The starting design is a 119-residue nanobody (VHH) that sits against a mostly helical face of the sulfurtransferase TusA from Pseudomonadota. All structures and binding changes described here are computational predictions, and none is measured.

Target sequence: MTTSILDISINHHLDTQGLICPEPVMMLHRTVRKADGGDIIEILATDPATTRDIPNFCRHLGHTLVHQETLNDAPTYRYLVKKKSA

Starting nanobody: QVQLQESGGGLVQPGGSLRLSCAASGFTISDAIMSWVRQAPGEGREWVSTIVVEGGMPYYADSVKGRFTIARDNVKNTLYLLMDSLKSDDTAVYYCARFSLIIEEFEYWGQGTQVTVSS

Modelled complex:
């Protein structure tokens, strides 16, 4: 059974809109440190550097980038990151 | 207590290279989030690069990506910035700084080292 993105429960909401590198990824590091394994973190960002930094964060640290999209309004970038299990 | 001391700045021609050092004392550098921040004459401070604790993962400003490399030597307790393909826009005082995730600010700064890129 495939879970739709619309059905995913979000455990942490991280709003970094208006912030620029390195602040969004630093806040993501902080949030992940506090999260439990398997938690889903939603990140909102406006800095285009996050389109590279957040996927790289997941790849290097072993977390899962569940979803990435560009919203039309500013643009705003939206990410769903799943913290790896211990 | 906590002290950061930069060195390695100087005058270099465009296209040249420099290595900056930041000797840390009062803490173990591999336990901290460490950054380079620069300030050109008449400008505000500009973030350059950060290396985090987790896996030593590096981050770079778009203006320096591909040209600069952040690194640390845990034996010497020293942070480095390896700068290649230097441009006149890189002229600045370069500061080593420690970032706190708790307060979301740079909590300790070095005195800075001058880098001048001029033909």
């Amino acid at each position: 059974m495939t879970t739709s993105i619309l059905d995913i429960s979000i455990n942490h909401h991280l709003d970094t809109q208006g912030l620029i590198c390195p602040e969004p990824v630093m806040m993501l590091h902080r949030t992940v440190r506090k999260a439990d394994g398997g938690d889903i973190i939603e990140i909102l960002a406006t800095d285009p550097a996050t389109t590279r930094d957040i996927p790289n964060f997941c790849r290097h640290l072993g977390h899962t980038l569940v979803h990435q999209e560009t919203l039309n309004d500013a643009p705003t970038y939206r990410y769903l990151v799943k913290k790896k299990s211990a | 207590q906590v002290q950061l001391q930069e060195s390695g700045g100087g005058l270099v021609q465009p296209g040249g290279s420099l290595r900056l050092s930041c000797a840390a004392s009062g803490f173990t550098i591999s336990d901290a989030i460490m950054s380079w921040v620069r300030q050109a004459p008449g400008e505000g401070r500009e973030w350059v690069s950060t290396i985090v604790v987790e896996g030593g993962m590096p981050y770079y400003a778009d203006s320096v990506k591909g040209r600069f490399t952040i690194a640390r030597d845990n034996v010497k307790n020293t942070l480095y910035l390896l700068m290649d393909s230097l441009k006149s826009d890189d002229t600045a005082v370069y500061y080593c700084a420690r970032f706190s995730l708790i307060i979301e600010e740079f909590e300790y700064w070095g005195q800075g080292t001058q880098v001048t890129v001029s033909s």

Numbering is sequential along each chain and follows no antibody scheme. Target M26 lies at the centre of the site, surrounded by nanobody I33 of CDR1, T50, V52 and Y59 of CDR2, and F99 and L101 of CDR3. CDR2 also reaches target H29, R33 and a helical stretch from D53 to L61, while CDR3 meets target R30 and R33. Framework W47 rests on the target's loop residues C21 and P22. Each step mutates the best nanobody so far, called the template.

The first step is E54D/L101V. In the template, E54 forms a salt bridge with target R33 and touches L61, and L101 lies against target M26, R30 and R33. Binding drops, according to the model, and the template is kept. The variant has no reliable placement on the target. Both side chains become one carbon shorter and may fall short of their partners, but their effects cannot be separated.

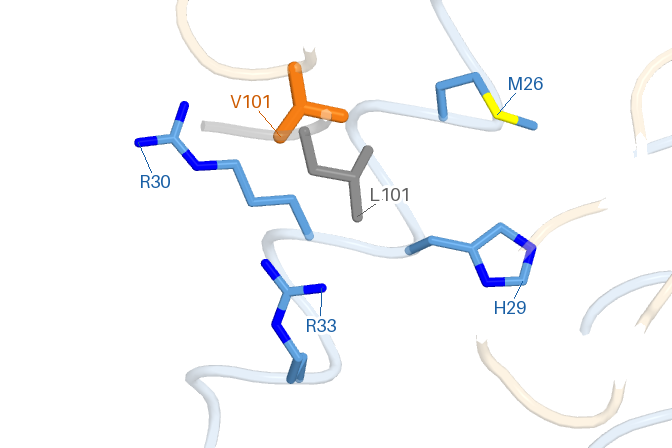
L101V beside target M26, H29, R30 and R33, with the old side chain in gray, the new one in orange and target residues in blue. In every panel, a dashed line is a polar contact in that particular model; a bond that most other predictions lack is treated as absent in the text.

Next comes I102E, at a CDR3 position with no consistent target contact. For this variant, predicted binding improves, and I102E enters the template. The glutamate only grazes target R30, and framework K65 gains a contact with target R52. Replacing an unused hydrophobic group with a negative charge near an arginine may be favorable even without a salt bridge.

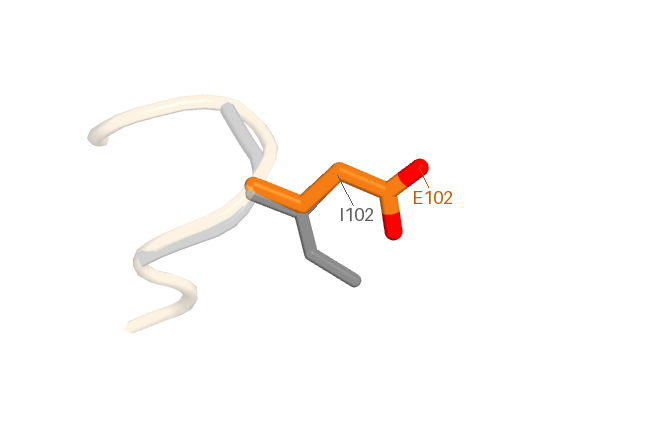
I102E, with no target residue near enough to be drawn.

G55V/P58M alters two CDR2 residues. The G55 backbone hydrogen-bonds to target H60, whereas P58 has no regular partner on the target. The pair appears to help modelled binding, and both mutations are carried forward. V55 takes over from nanobody E54 in touching target L61, while M58 makes no lasting contact. The valine-leucine packing is a plausible source of the gain, but removing the proline could also reshape the loop, so neither mutation can be credited alone.

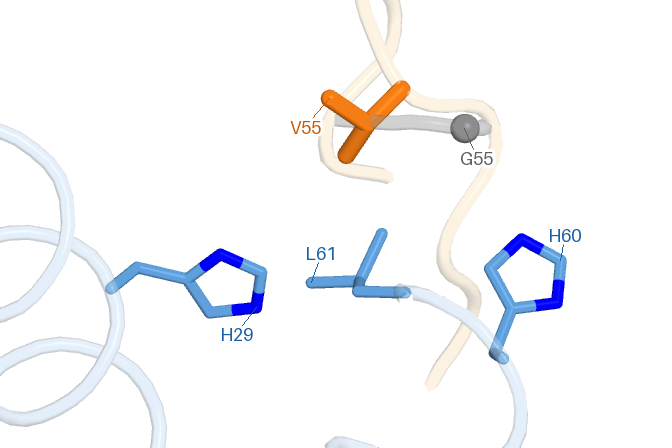
G55V with target H29, H60 and L61.

M57D replaces a CDR2 methionine that lies across target H29, N56, F57 and H60. Binding falls sharply in the model, and the mutation is dropped. The aspartate retains only the H29 contact, although nanobody L101 gains a backbone hydrogen bond to target R30. A short, charged side chain probably cannot cover this largely aromatic patch as a long, nonpolar one does.

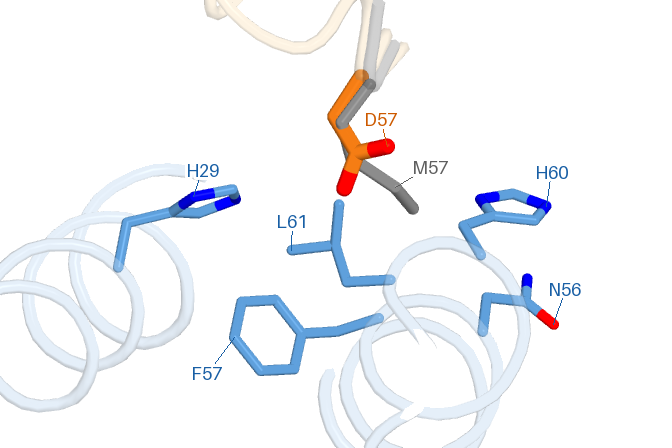
M57D with target H29, N56, F57, H60 and L61.

V52Y puts an aromatic ring in place of a CDR2 valine that touches target M26 and H29. For this variant, predicted binding is about unchanged, and the template keeps V52. The tyrosine contacts H29 but not M26. Nanobody G56 and L101 gain backbone hydrogen bonds to target H60 and R30, respectively, while L101 leaves target R33 and M57 trades target N56 and F57 for L61. These gains and losses may roughly cancel.

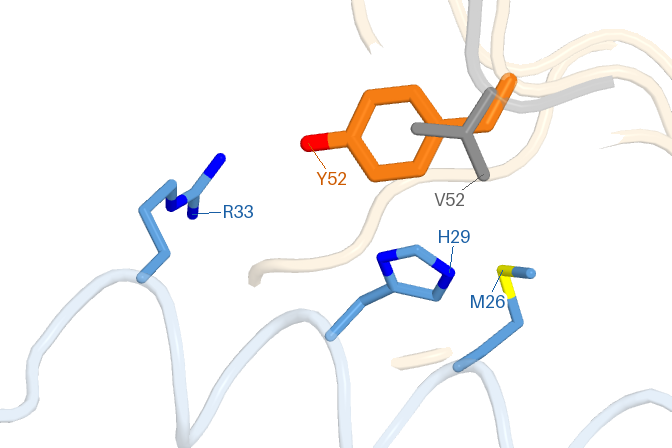
V52Y with target M26, H29 and R33.

Y59F removes the hydroxyl from a CDR2 tyrosine that contacts target V25, M26, H29 and D53 and hydrogen-bonds to H29. The mutation appears to hurt modelled binding severely and is not kept. The ring leaves target M26 and H29 for C21 and P22, and nanobody T50 and V52 lose their target contacts. The hydroxyl probably holds CDR2 in register, a role that a new hydrogen bond from nanobody E54 to target H29 does not seem to fill.

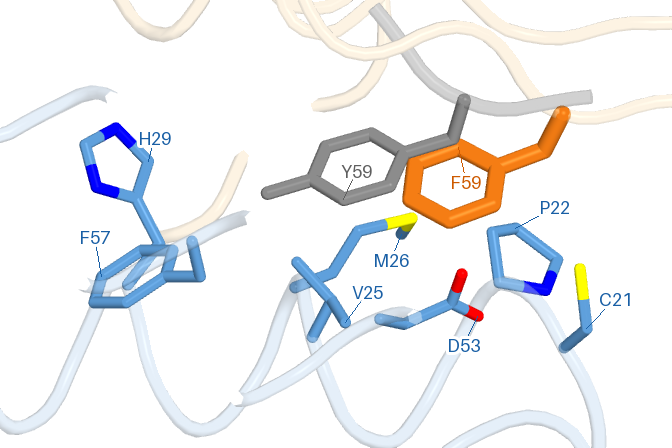
Y59F with target C21, P22, V25, M26, H29, D53 and F57.

E102D shortens the CDR3 glutamate that brushes target R30. Binding holds steady, according to the model, and E102 stays. The aspartate makes the same marginal contact, which suggests that charge or polarity matters more than reach at this edge of the interface.

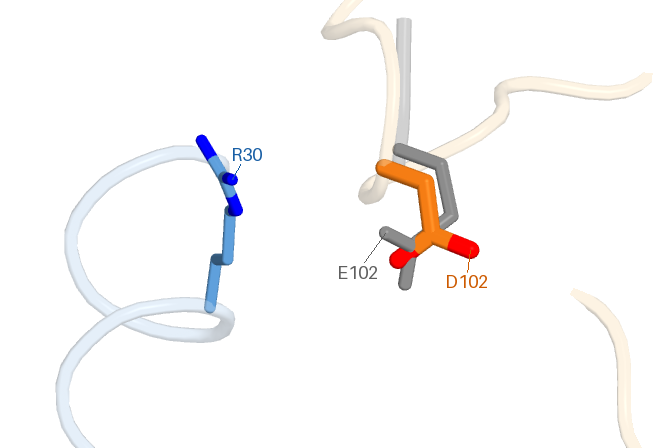
E102D with target R30.

G56S/M57P changes adjacent CDR2 residues: G56 has no stable target contact, and M57 spans target H29, N56, F57 and H60. For this variant, predicted binding deteriorates greatly, and the template is unchanged. S56 only skims target H60 and L61, and P57 touches H60 alone. Lost methionine packing and a more restricted backbone could both contribute.

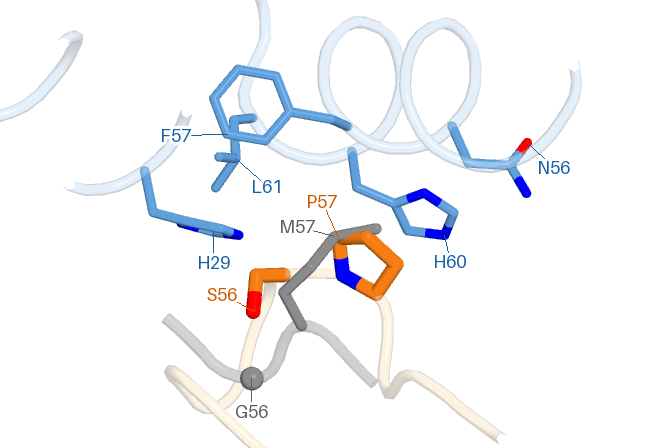
G56S/M57P with target H29, N56, F57, H60 and L61.

E54D/F99A alters the glutamate paired with target R33 and the CDR3 phenylalanine resting on target M26. Binding drops steeply in the model, and neither mutation is retained. No dependable bound arrangement emerges. Alanine may leave a gap beside M26, and aspartate may reach R33 less easily. E54D has now appeared in two unfavorable pairs, but neither reveals its own cost.

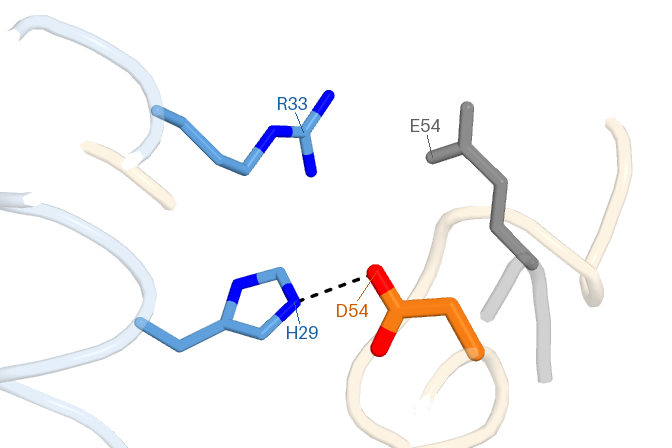
E54D with target H29 and R33.

V52N substitutes a polar residue of similar size for the valine against target M26 and H29. For this variant, binding is expected to weaken, so valine remains. The asparagine touches H29 and hydrogen-bonds to it but gives up M26. Nanobody M57 shifts from target N56 to L61, and L101 loses target R33. The added hydrogen bond apparently does not repay the lost nonpolar packing.

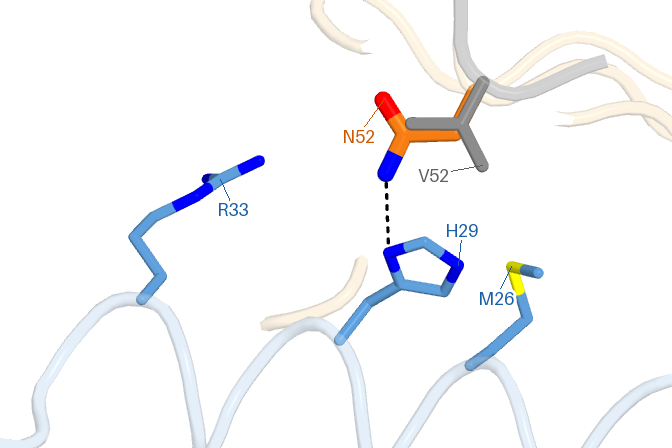
V52N with target M26, H29 and R33.

G56A adds a methyl group at a CDR2 position with no persistent target contact. It appears to do great harm to modelled binding, and glycine is kept. The variant cannot be placed with confidence, and contacts do not explain the loss. The loop may need a backbone conformation that only glycine adopts easily, which would also fit the G56S/M57P result.

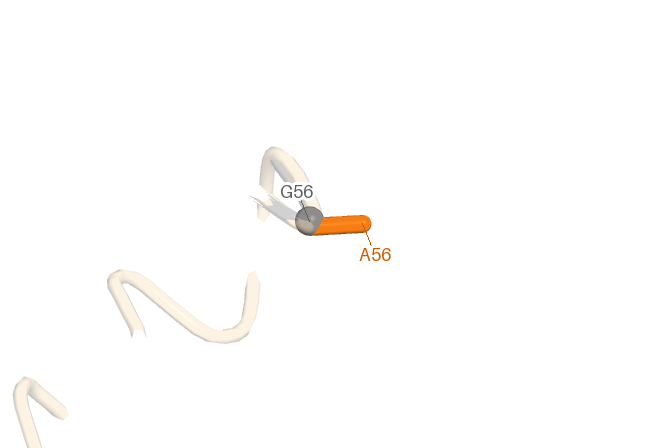
G56A laid onto the template's pose, with no target residue close enough to be drawn.

F99D/E104G changes two CDR3 residues. In the current template, F99 contacts target M26, while E104 touches target M27 and forms a salt bridge with R30. Computed binding falls far below that of the template, which stands. The model finds no convincing pose. A carboxylate beside M26, the missing salt bridge and a more flexible loop are all possible causes.

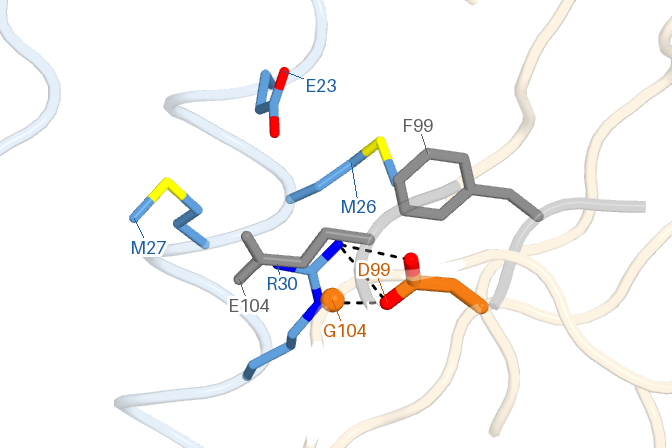
F99D/E104G with target E23, M26, M27 and R30.

E104F exchanges the same glutamate, with its contact to target M27 and salt bridge to R30, for an aromatic residue. For this variant, predicted binding improves, and E104F joins the template. The ring lies against target E23, M26, M27 and R30, while nanobody M57 moves from target N56 and F57 to L61. Covering two methionines is probably worth more than the salt bridge, and removing a negative charge near target E23 may help too.

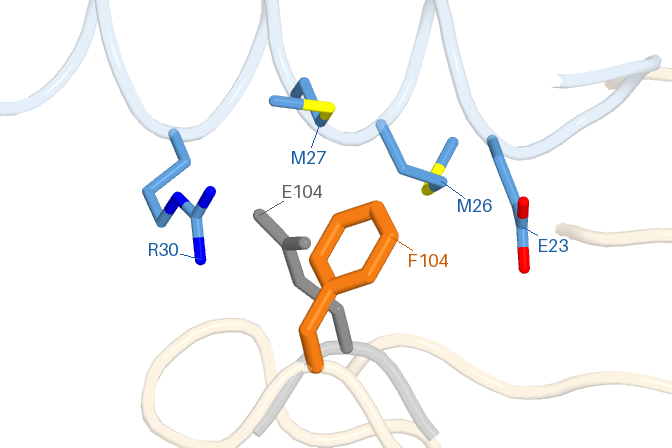
E104F with target E23, M26, M27 and R30.

L101Y enlarges the CDR3 leucine that contacts target M26, R30 and R33 and now also makes a backbone hydrogen bond to R30. The mutation appears to reduce modelled binding greatly and is set aside. The tyrosine keeps the R30 and R33 contacts but exchanges M26 for packing and a hydrogen bond with target H29. Nanobody E54 loses its salt bridge, T50 loses target M26, and W47 loses target C21. The larger ring seems to shift the interface at a cost that the new contacts do not offset.

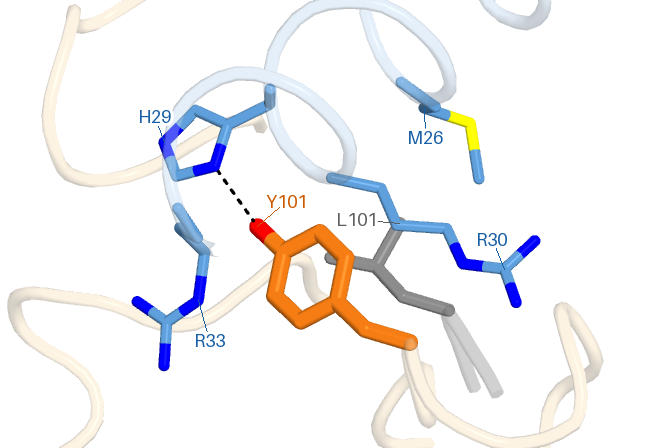
L101Y with target M26, H29, R30 and R33.

V52E/E102T adds a charge where valine meets target M26 and H29, and removes one where glutamate lightly touches target R30. Binding drops sharply, according to the model, and the template is retained. There is no trustworthy pose to inspect. Burying a carboxylate against M26 is a likely penalty, although a contribution from E102T cannot be excluded.

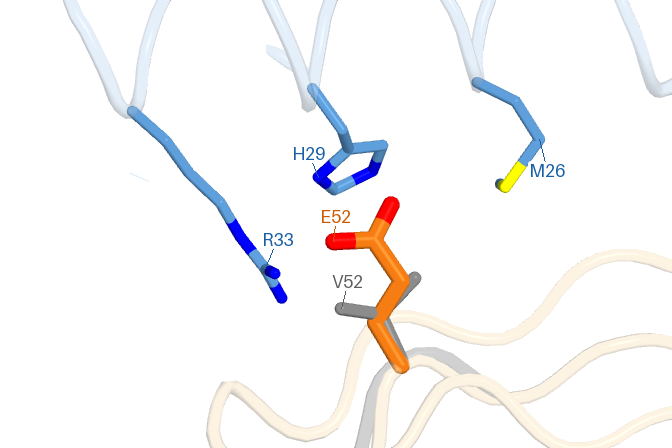
V52E laid onto the template's pose, with target M26, H29 and R33.

Y59F is now made in the template carrying F104, where the tyrosine still contacts target V25, M26, H29 and D53 and hydrogen-bonds to H29. For this variant, predicted binding deteriorates greatly, and Y59 stays. The phenylalanine keeps M26 this time, but again leaves H29 and reaches target C21 and P22. Nanobody V52 and M57 also lose target H29, and T50 loses M26. The same outcome in two backgrounds supports an anchoring role for the hydroxyl.

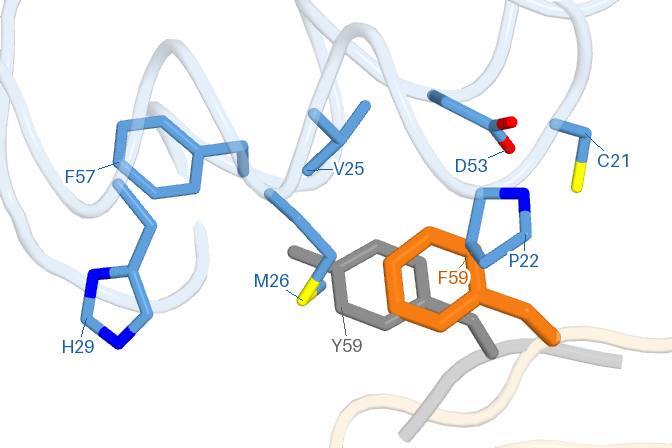
Y59F with target C21, P22, V25, M26, H29, D53 and F57.

M57F replaces the methionine, which in this template touches target H29, H60 and L61. It appears to hurt modelled binding severely and is not adopted. The new ring contacts the target's N56, F57 and H60 but neither H29 nor L61. Hydrophobic character alone thus seems insufficient, and methionine's flexible chain may fit this surface in a way that a rigid ring cannot.

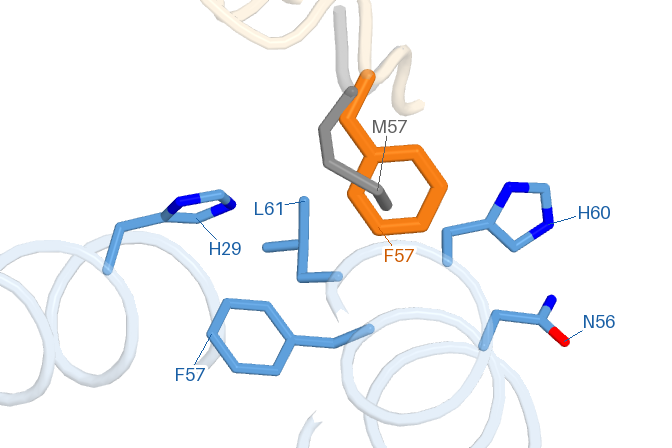
Nanobody M57F with target H29, N56, F57, H60 and L61.

V52L adds one carbon to the side chain lying against target M26 and H29. Binding falls steeply in the model, and V52 is kept. The leucine touches only M26. Nanobody M57 loses target H29, T50 loses target M26 and W47 loses target C21, while Y59 gains contacts with target C21 and P22. Because tyrosine is tolerated here in an earlier template, size alone is an unlikely explanation. Leucine's different branching may instead displace its neighbours.

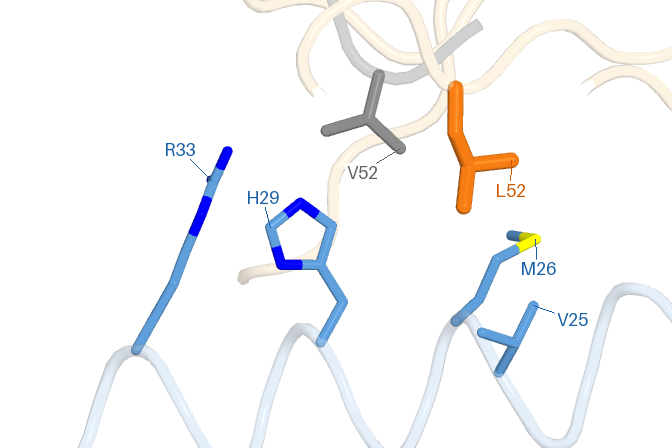
V52L with target V25, M26, H29 and R33.

The best design of the series carries G55V/P58M/I102E/E104F. It is predicted to bind far better than the starting design, and its interface is modelled with confidence.

Final nanobody: QVQLQESGGGLVQPGGSLRLSCAASGFTISDAIMSWVRQAPGEGREWVSTIVVEVGMMYYADSVKGRFTIARDNVKNTLYLLMDSLKSDDTAVYYCARFSLEIFEFEYWGQGTQVTVSS

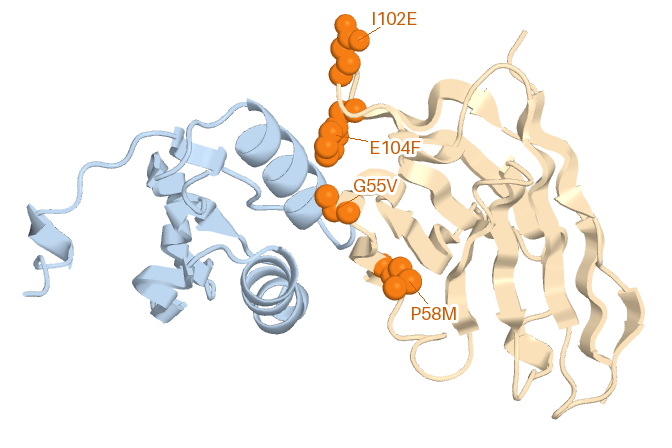
The final complex, with the target in pale blue, the nanobody in pale orange and the side chains that differ from the start as orange spheres.

Against this face of TusA, the predictions favor a nonpolar enclosure of target M26, supplied by nanobody I33, T50, V52, Y59, F99 and L101 and extended over target M27 by phenylalanine at 104. In CDR2 they favor tyrosine at 59 for its hydrogen bond to target H29, flexible methionine at 57 and glycine at 56. Valine suits position 52, where tyrosine is the only tested replacement without a predicted cost. V55, which touches target L61, is favored together with M58.

Acidic residues fit best at the rim. Either glutamate or aspartate serves at nanobody position 102 near target R30, and in the final model E54 and framework D62 form salt bridges with target R33 and R52, respectively. The predictions disfavor removing the hydroxyl at nanobody position 59, adding a side chain at 56, aspartate or phenylalanine at 57, asparagine or leucine at 52, and tyrosine at 101. Smaller residues at 54, 99 or 101 and charges at 52 or 99 also look unfavorable, although that evidence comes only from paired mutations. Giving up packing on target M26 for a new hydrogen bond to H29 lowers predicted binding at both positions where the exchange occurs, 52 and 101.